# Mutating a minibinder against a cyanobacterial integrase

The target was an integrase family protein from Cyanophyceae.

Target sequence: MTKHLTETSPVEITLKQASERLLEMWLDGHSPHTVDSYRRSARRFLDFVNKPLHLVTLADLQLWRASLTHLAPSSQGTAMAAIKSLLSFGHQIGVLPTNVGIALKSPKVKDTLNERILNEEEVMTMIANEPDERNRVLLRLLYAGGLRVSELCALKWKDLKSRNQSGQVTVFGKGGKTRTVLLPSGVWQELCQIRGKSRGADPVFPSRMGGGHLDRTQVYRIVKAAASRAGIEGNVSPHWLRHAHASHSLDRGAPLHLVQATLGHSSVATTERYLHARPNDSSAMYLPE

Starting binder sequence: NKEKLKILDEIFKAGSRFFDGLLIYLDEYLDSEEAEEMEEIVDDLFLDFLFAIHEKKKEVEKE

The two are predicted to dock like this:
């Protein structure tokens, strides 16, 4: 016959203290954000099951998982990962006799949220749906030029030159290296439309709050908003557009060395120091307009 | 061989998730010149990975 314990018996207090010690050991060495997230999930979980951790059953876990269905899928996944991690740790150090969390299925995160290069249609939809003329050109340069965010932010009008009915941009990369990217005529024409009275020393993408160019955070916000308007799921960032340039241009037959040169990328293993005096092609010319 | 190309595509998908996760984490937890520097390093490593997969797929296609 199981004895009924009072709410505040010494055994119950000791079990709460043991759970808190397990949490502290489990969270040691994680980043502060992970610690905060995991601790919140664990405390909500422990309150939900309302029993010592070593008595938690698979049925308890299934009821708890069902209680999460009101959360976004990524939040459900984060909560599930935290609890599975806690149970695995407790089993690993011998505090829990079994790891009941192994049998608990996690909700699947959609592949489009975590894993992919934007396809050409998605990129073009982001650009087409961007209502702001300046921001539309920003998206085109990230994609067609393959620029890093820092290079885009630092771009000045003197770095742009016409080239027949198209243009070129000189990009000043890290380590004092420069490269020239040829721009398709459509991209160049949109660039010309936004210049107005800007002088050569003026930034191509000025801050609307005054004083200098857009900062990195503002570029990230512009890209995320454009992806959201296009119905693209995931935490889309400027890196996705640069990665799309690489993938799409290679798929369309651009030579690898041309893609590397356009992106300003050199492998650690590369021993070549060949520099073109002036480029006569770029992987940007392989992309859709 | 079609099976090898499919495996390489799955490897690329897995790597893309990993590198994208690193970039997101750096963006959330570092907010300075260090974050920008680390993101460029991670981005360059991803490009090396992308190019390696592309080159391997070309080798398989020649078989």
């Amino acid at each position: 016959m199981t004895k009924h314990l009072t709410e505040t018996s010494p055994v119950e207090i000791t079990l709460k203290q043991a759970s808190e010690r397990l949490l502290e050991m489990w969270l040691d060495g994680h980043s502060p954000h992970t610690v905060d997230s995991y601790r919140r999930s664990a405390r909500r979980f422990l309150d939900f099951v309302n029993k010592p951790l070593h008595l938690v059953t698979l049925a308890d876990l299934q009821l708890w998982r069902a209680s999460l269905t009101h959360l976004a899928p990524s939040s459900q996944g984060t909560a599930m990962a935290a609890i599975k991690s806690l149970l695995s740790f407790g089993h690993q150090i011998g505090v829990l006799p079994t790891n009941v969390g192994i049998a608990l299925k996690s909700p699947k995160v959609k592949d489009t949220l975590n894993e992919r290069i934007l396809n050409e249609e998605e990129v073009m939809t982001m650009i087409a749906n961007e209502p702001d003329e300046r921001n539309r050109v920003l998206l085109r340069l990230l994609y067609a030029g393959g620029l890093r965010v820092s290079e885009l932010c630092a771009l000045k009008w003197k770095d742009l030159k016409s080239r027949n009915q198209s243009g070129q941009v000189t990009v000043f990369g890290k380590g004092g290296k420069t490269r020239t990217v040829l721009l398709p005529s459509g991209v160049w024409q949109e660039l010309c439309q936004i210049r107005g009275k800007s002088r050569g020393a003026d930034p191509v993408f000025p801050s609307r709050m005054g004083g200098g160019h857009l900062d990195r955070t503002q570029v990230y916000r512009i890209v995320k908003a454009a992806a959201s308007r296009a119905g693209i799921e995931g935490n889309v960032s400027p890196h996705w557009l640069r990665h799309a340039h690489a993938s799409h241009s290679l798929d369309r037959g651009a030579p690898l060395h041309l893609v590397q040169a356009t992106l300003g990328h050199s492998s650690v293993a590369t021993t070549e120091r060949y520099l073109h005096a002036r480029p006569n092609d770029s992987s940007a010319m392989y992309l859709p307009e | 061989n079609k099976e090898k190309l499919k495996i390489l595509d799955e490897i690329f998908k897995a790597g893309s998730r990993f590198f994208d996760g690193l970039l997101i984490y750096l963006d959330e937890y570092l907010d300075s010149e260090e974050a920008e520097e680390m993101e460029e390093i991670v981005d360059d490593l991803f490009l090396d990975f992308l190019f390696a997969i592309h080159e391997k797929k070309k080798e398989v296609e020649k078989e």

All structures and binding outcomes here are computed predictions, and none has been checked by experiment.

## The second helix and the patch around target His265

The first candidate, Y25N+D43L+F51R, made the modelled interaction far weaker than the starting design's. On the binder's second helix, Asp43 had formed a salt bridge with target Arg242, while Phe51 had rested against target Leu250, Leu256, Val259, Gln260 and His265. Binder Tyr25 had no steady partner. The variant could not be placed reliably, but removing a paired charge and bringing a new one to a greasy patch are both plausible costs.

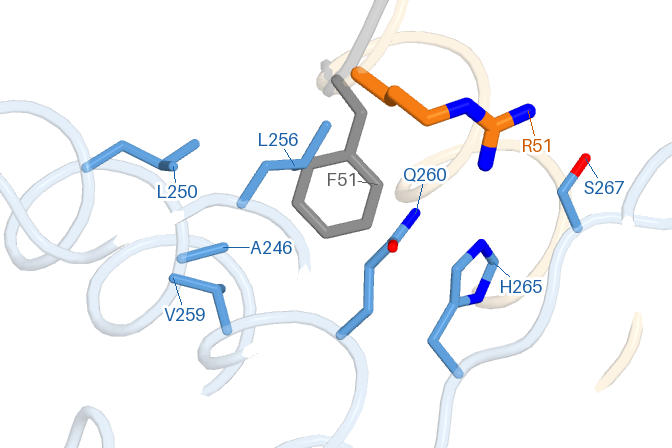
F51R laid onto the earlier design's pose, with the old side chain gray, the new one orange and target residues, including Leu250, Leu256 and Val259, blue. In every panel, a dashed line is a polar contact in that particular model; the description keeps to bonds found in a majority of the models.

K13H+R17Y+F51H was expected to be a weaker binder than the start. It removed binder Arg17, the salt-bridge partner of target Glu115, and replaced Phe51 with a smaller, more polar ring. Binder Lys13 had only grazed Glu115. No dependable pose emerged to show which loss mattered.

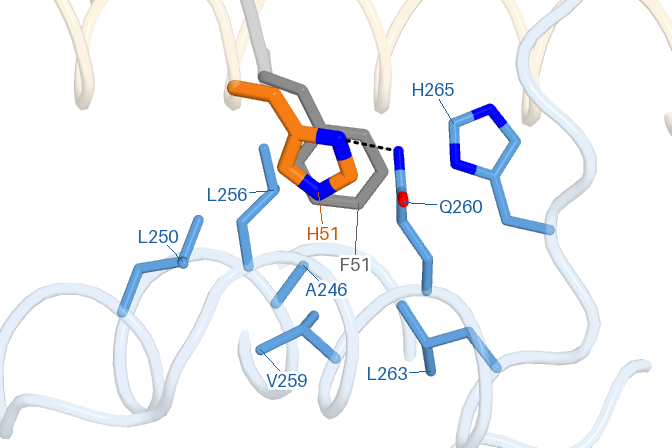
F51H among target residues including Leu250, Leu256, Val259 and His265.

With D44E+H54N+K57M, the modelled interaction became much weaker. Binder Asp44 had bridged target Arg148 and Arg242, His54 had leaned on target Leu250, and Lys57 had made no lasting contact. Glutamate keeps the charge but reaches farther, which might fit the arginines poorly, although the variant's placement was too uncertain to confirm this.

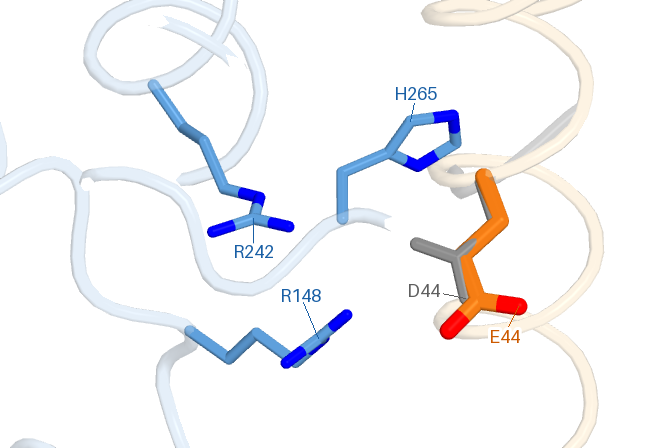
D44E laid onto the earlier design's pose, beside target Arg148, Arg242 and His265.

D48N left predicted binding about the same, and the starting design was kept. Like the aspartate, binder Asn48 hydrogen-bonded to target His265, suggesting that this contact does not require a negative charge.

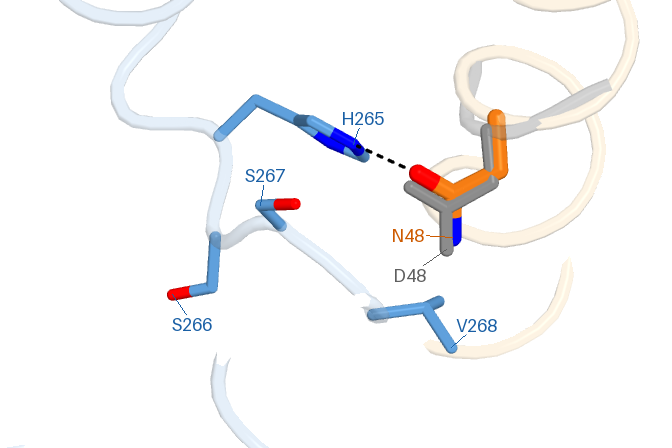
D48N next to target His265, Ser266, Ser267 and Val268.

## Both helices, near target Glu115, Arg216 and His239

Y29F+E39F was computed to be roughly neutral and was not adopted. Binder Glu39 had made a salt bridge with target Arg216 and a hydrogen bond to Tyr220, whereas Phe39 lay against target His239. Binder Asp27 picked up a hydrogen bond to Tyr220, so gains and losses may have balanced. Neither ring at position 29 engaged the target steadily.

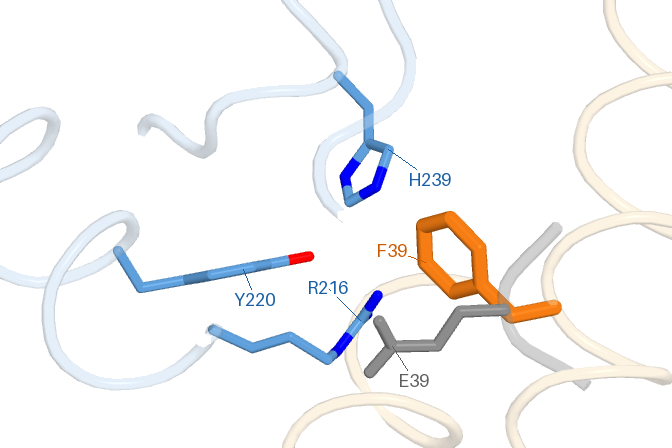
E39F with target Arg216, Tyr220 and His239.

K13R made no real difference to the modelled interaction. On the binder's first helix, Lys13 had brushed target Glu115, and Arg13 brushed Leu113 and Asn114 instead. Trading one long, positive side chain for another at so slight a contact apparently mattered little.

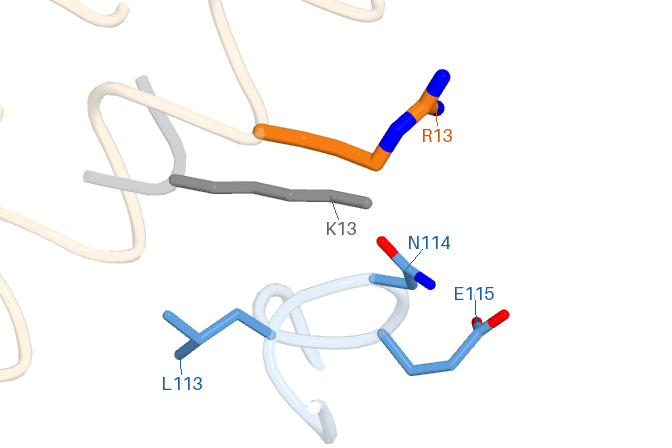
K13R near target Leu113, Asn114 and Glu115.

Y29K+E36D+L47P was computed to be strongly unfavorable. Binder Leu47 had nestled against target Leu263 and His265, and Glu36 against target Arg216, while Tyr29 had no steady partner. Proline lacks the backbone amide hydrogen that a helix relies on, so Pro47 is a natural suspect. However, it was not tested alone, and the variant had no trustworthy pose.

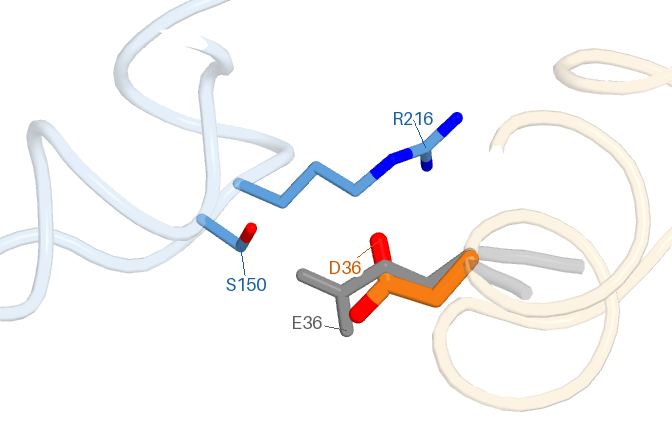
E36D laid onto the earlier design's pose, near target Ser150 and Arg216.

The modelled interaction got weaker with Y25L+L47N. Where binder Leu47 had fitted against target Leu263 and His265, Asn47 only skimmed them and their neighbors, as might be expected of a polar amide replacing a hydrocarbon side chain. Position 25 still had no steady contact, and binder Asp27 lost its salt bridge to target Arg216.

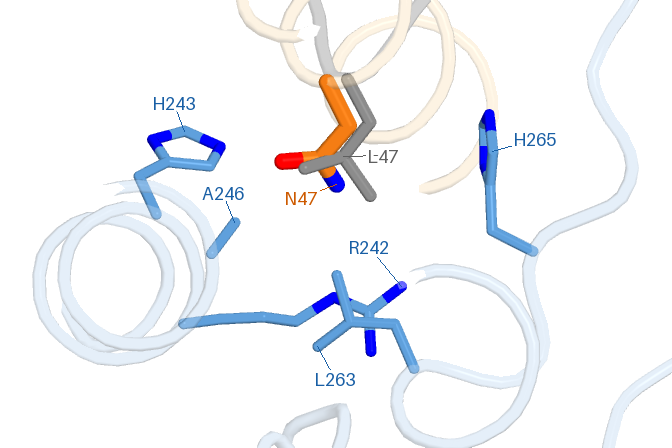
L47N among target Arg242, His243, Ala246, Leu263 and His265.

L23F+E39F was expected to be a stronger binder than the start and became the best design so far. Binder Leu23 had touched target His239, but Phe23 reached His243 as well, while Phe39 again exchanged its polar contacts for His239. Binder Asp20 also moved its hydrogen bond from target Trp240 to the backbone of Asn114. Since E39F had been neutral alongside Y29F, aromatic packing at position 23 is a likely contributor, though the two rings may work together.

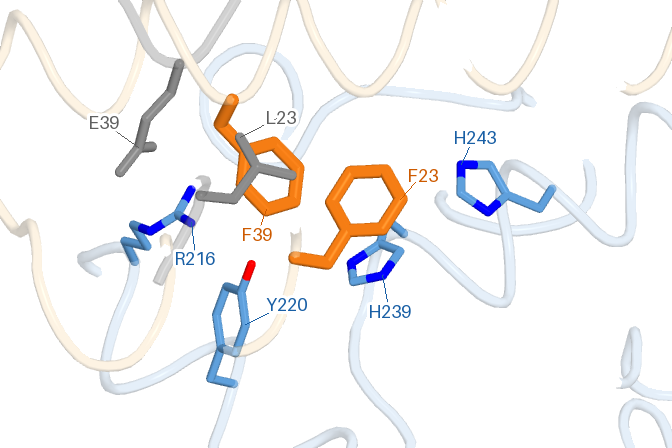
L23F and E39F with target Arg216, Tyr220, His239 and His243.

## Along the helices, from target Asn114 to Leu256

Added to this new background, D27Q left the modelled interaction essentially unchanged and was not kept. Binder Gln27 stayed against target Tyr220, but traded the aspartate's hydrogen bond to it and salt bridge with Arg216 for a hydrogen bond to target Asn235. The binder shifted, and the backbone of its Leu30 and Ser32 bonded to Arg216, perhaps compensating.

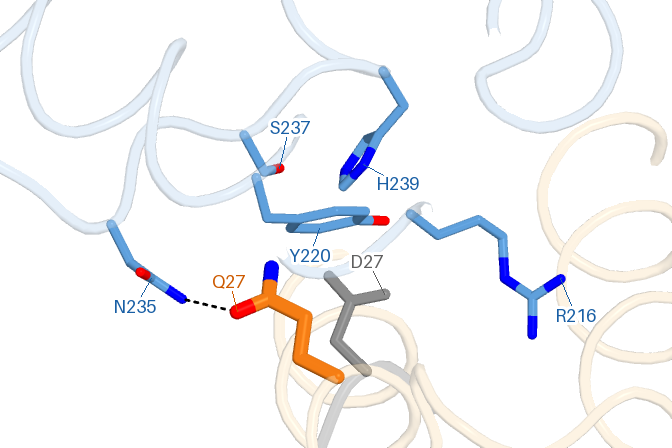
D27Q near target residues including Arg216, Tyr220 and Asn235.

E28D+L50F+F51V was predicted to bind about as well as the best design so far, which stayed in place. The small binder Val51 retained only target Leu256. Meanwhile, in a shifted pose, Phe50 added target Ile117 and Leu250 to the leucine's contacts with Ala246 and Ser247. Hydrophobic bulk gained at one position may have offset its loss next door. Position 28 had no steady contact either way.

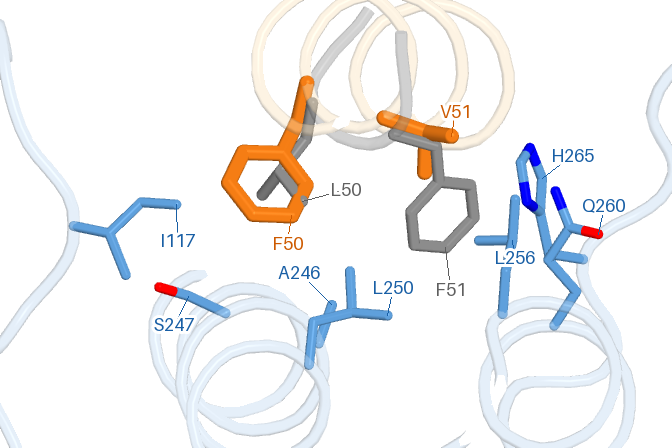
L50F and F51V with target residues including Ile117, Ala246, Leu250 and Leu256.

D20P weakened the modelled interaction sharply. Binder Asp20 had hydrogen-bonded to the backbone of target Asn114, but Pro20 held on to nothing. The binder moved, and its Ser16 and Arg17 lost their packing against target Glu115. Proline probably both removed a useful hydrogen-bond acceptor and distorted the first helix.

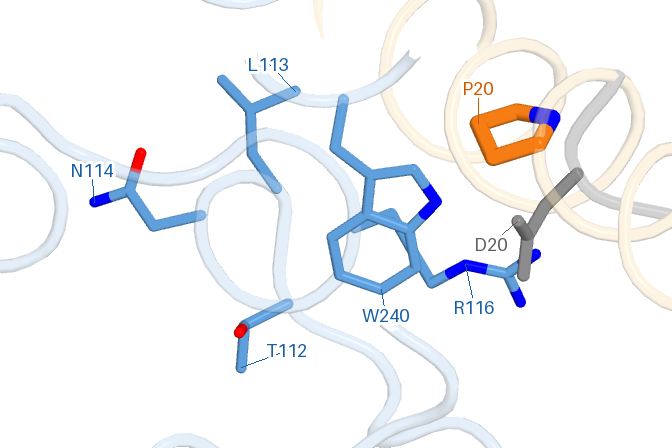
D20P beside target residues including Leu113, Asn114 and Trp240.

F18L+S32D+F46Y was computed to be favorable, and all three mutations joined the best design so far. Binder Tyr46 sat against target Ile117 and His243 just as the phenylalanine had, and positions 18 and 32 had no steady contacts before or after, so the mutated residues' own contacts do not explain the gain. The pose did shift, bringing binder Glu28 and Tyr29 to target Arg40 and linking the backbones of binder Arg17 and target Asn114. No single mutation can be credited.

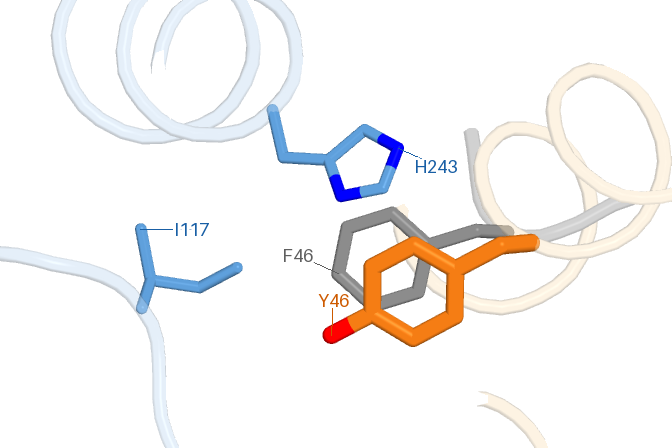
F46Y with target Ile117 and His243.

## The binder's loop and the surface around target Arg216

L30P+F51K was expected to be a far weaker binder than the best design so far. Leu30, in the loop between the binder's helices, had contacted target His70, Thr217 and Tyr220, with its backbone bonded to Arg216. Proline could reshape that loop, and Lys51 would bring a charge to the hydrophobic patch that Phe51 had covered. Both remain inferences, since no reliable pose was found.

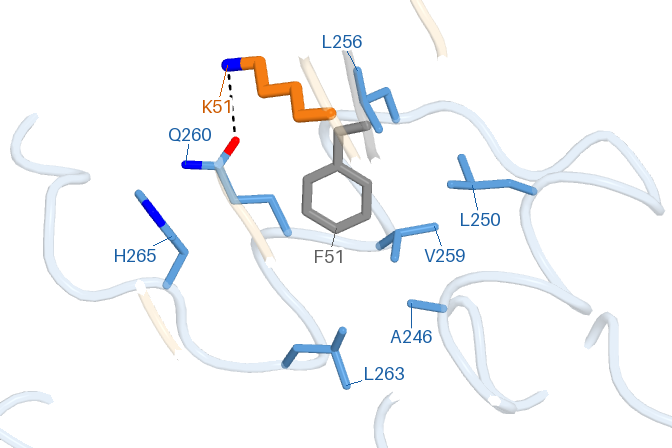
F51K among target residues including Leu250, Leu256, Val259 and Leu263.

With D20M+Y29W+F39Q, the modelled interaction got much weaker. Binder Met20 touched target Asn114 and Trp240 but lacked the aspartate's hydrogen bond. Trp29 left target Arg40 for Pro32, and binder Glu28 lost its salt bridge to Arg40 too. Gln39 hydrogen-bonded to target Arg216 and Tyr220, which Phe39 had only grazed in this background, but that evidently did not make up for the other changes.

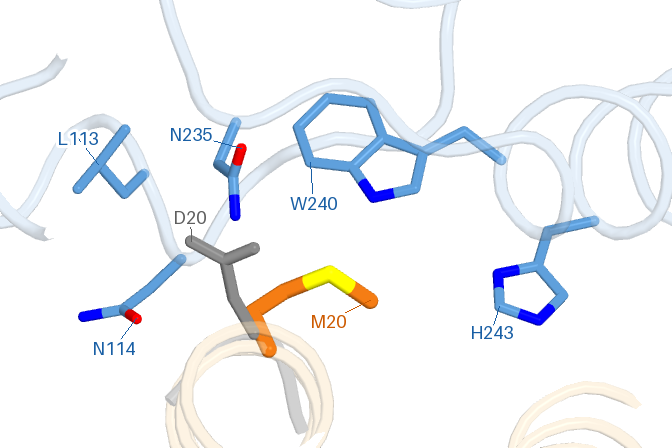
D20M near target residues including Asn114, Asn235 and Trp240.

K13A+Y29S+L30W was computed to be unfavorable. The shorter binder Ala13 and Ser29 no longer reached target Glu115 and Arg40, respectively. Trp30 lay against target Arg216 and Tyr220 without the backbone hydrogen bond that Leu30 had made. Binder Arg17 also lost its backbone link to target Asn114, suggesting a looser fit along the first helix.

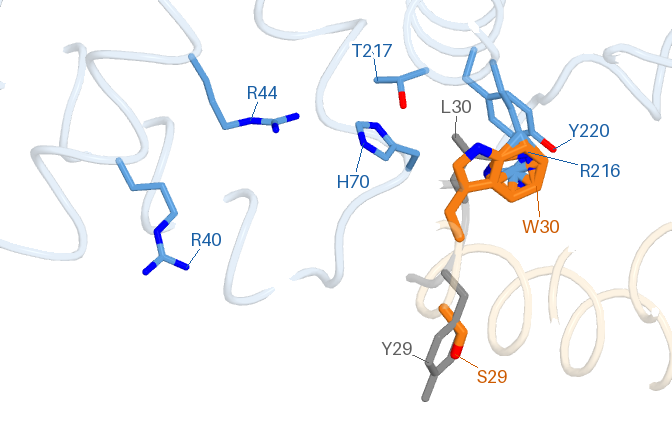
Y29S and L30W with target residues including Arg40, His70, Arg216 and Tyr220.

E36F made the modelled interaction stronger and was kept. Binder Phe36 rested on target Arg216, as the glutamate had, and an aromatic face can suit arginine's flat, positive guanidinium group. New salt bridges also appeared, from binder Glu33 to Arg216 and from binder Asp44 to target Lys174. The gain belongs to this lone mutation, though part of it may be indirect.

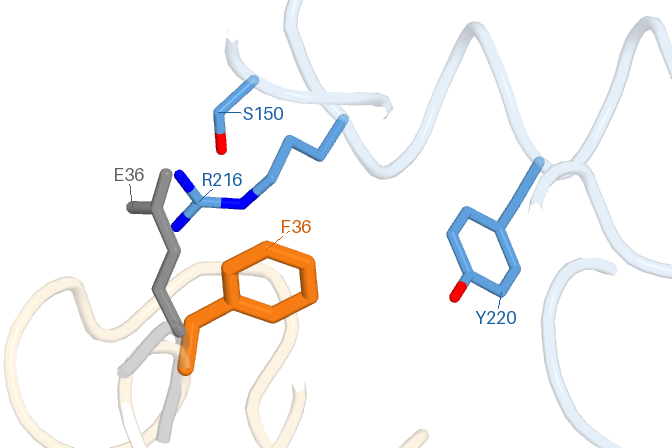
E36F with target Ser150, Arg216 and Tyr220.

## The whole interface

The best design overall carried F18L+L23F+S32D+E36F+E39F+F46Y. It had a confidently predicted interface and was expected to be a far stronger binder than the start.

Final binder sequence: NKEKLKILDEIFKAGSRLFDGLFIYLDEYLDDEEAFEMFEIVDDLYLDFLFAIHEKKKEVEKE

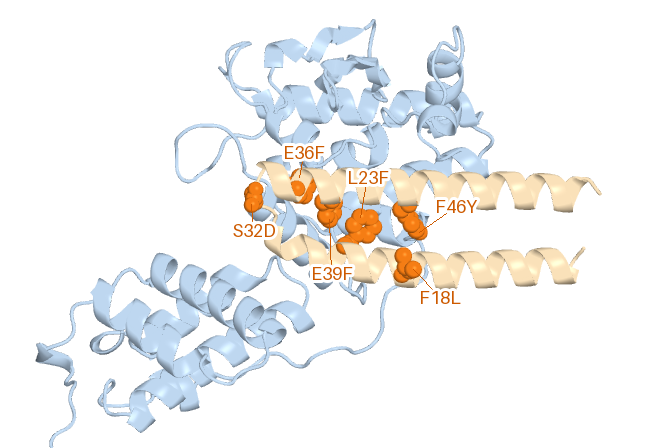
The final complex, with the target pale blue, the binder pale orange and the side chains that differ from the start shown as orange spheres.

For this target, the predictions favor a second helix that combines acidic and hydrophobic side chains. Binder Asp43 and Asp44 meet the target's basic cluster of Arg148, Lys174 and Arg242. Binder positions 46, 47, 50 and 51 supply aromatic or aliphatic groups for the surface formed by target Ile117, Ala246, Leu250, Leu256 and Leu263, and bulk appears able to move between 50 and 51.

The models also favor phenylalanine at binder position 36, against target Arg216, and the pairing of Phe23 and Phe39 near target His239. Along the first helix and loop, they support keeping Arg17 and Asp20 by target Asn114, Tyr29 by Arg40 and Leu30 by Tyr220. Conservative polar swaps were tolerated at binder positions 13, 27 and 48.

The predictions argue against proline in the helices or loop, a positive charge at 51, a polar residue at 47, and replacing the aspartates at 20, 43 or 44. Only the warning about proline at 20 comes from a mutation tested alone, so the others are less certain.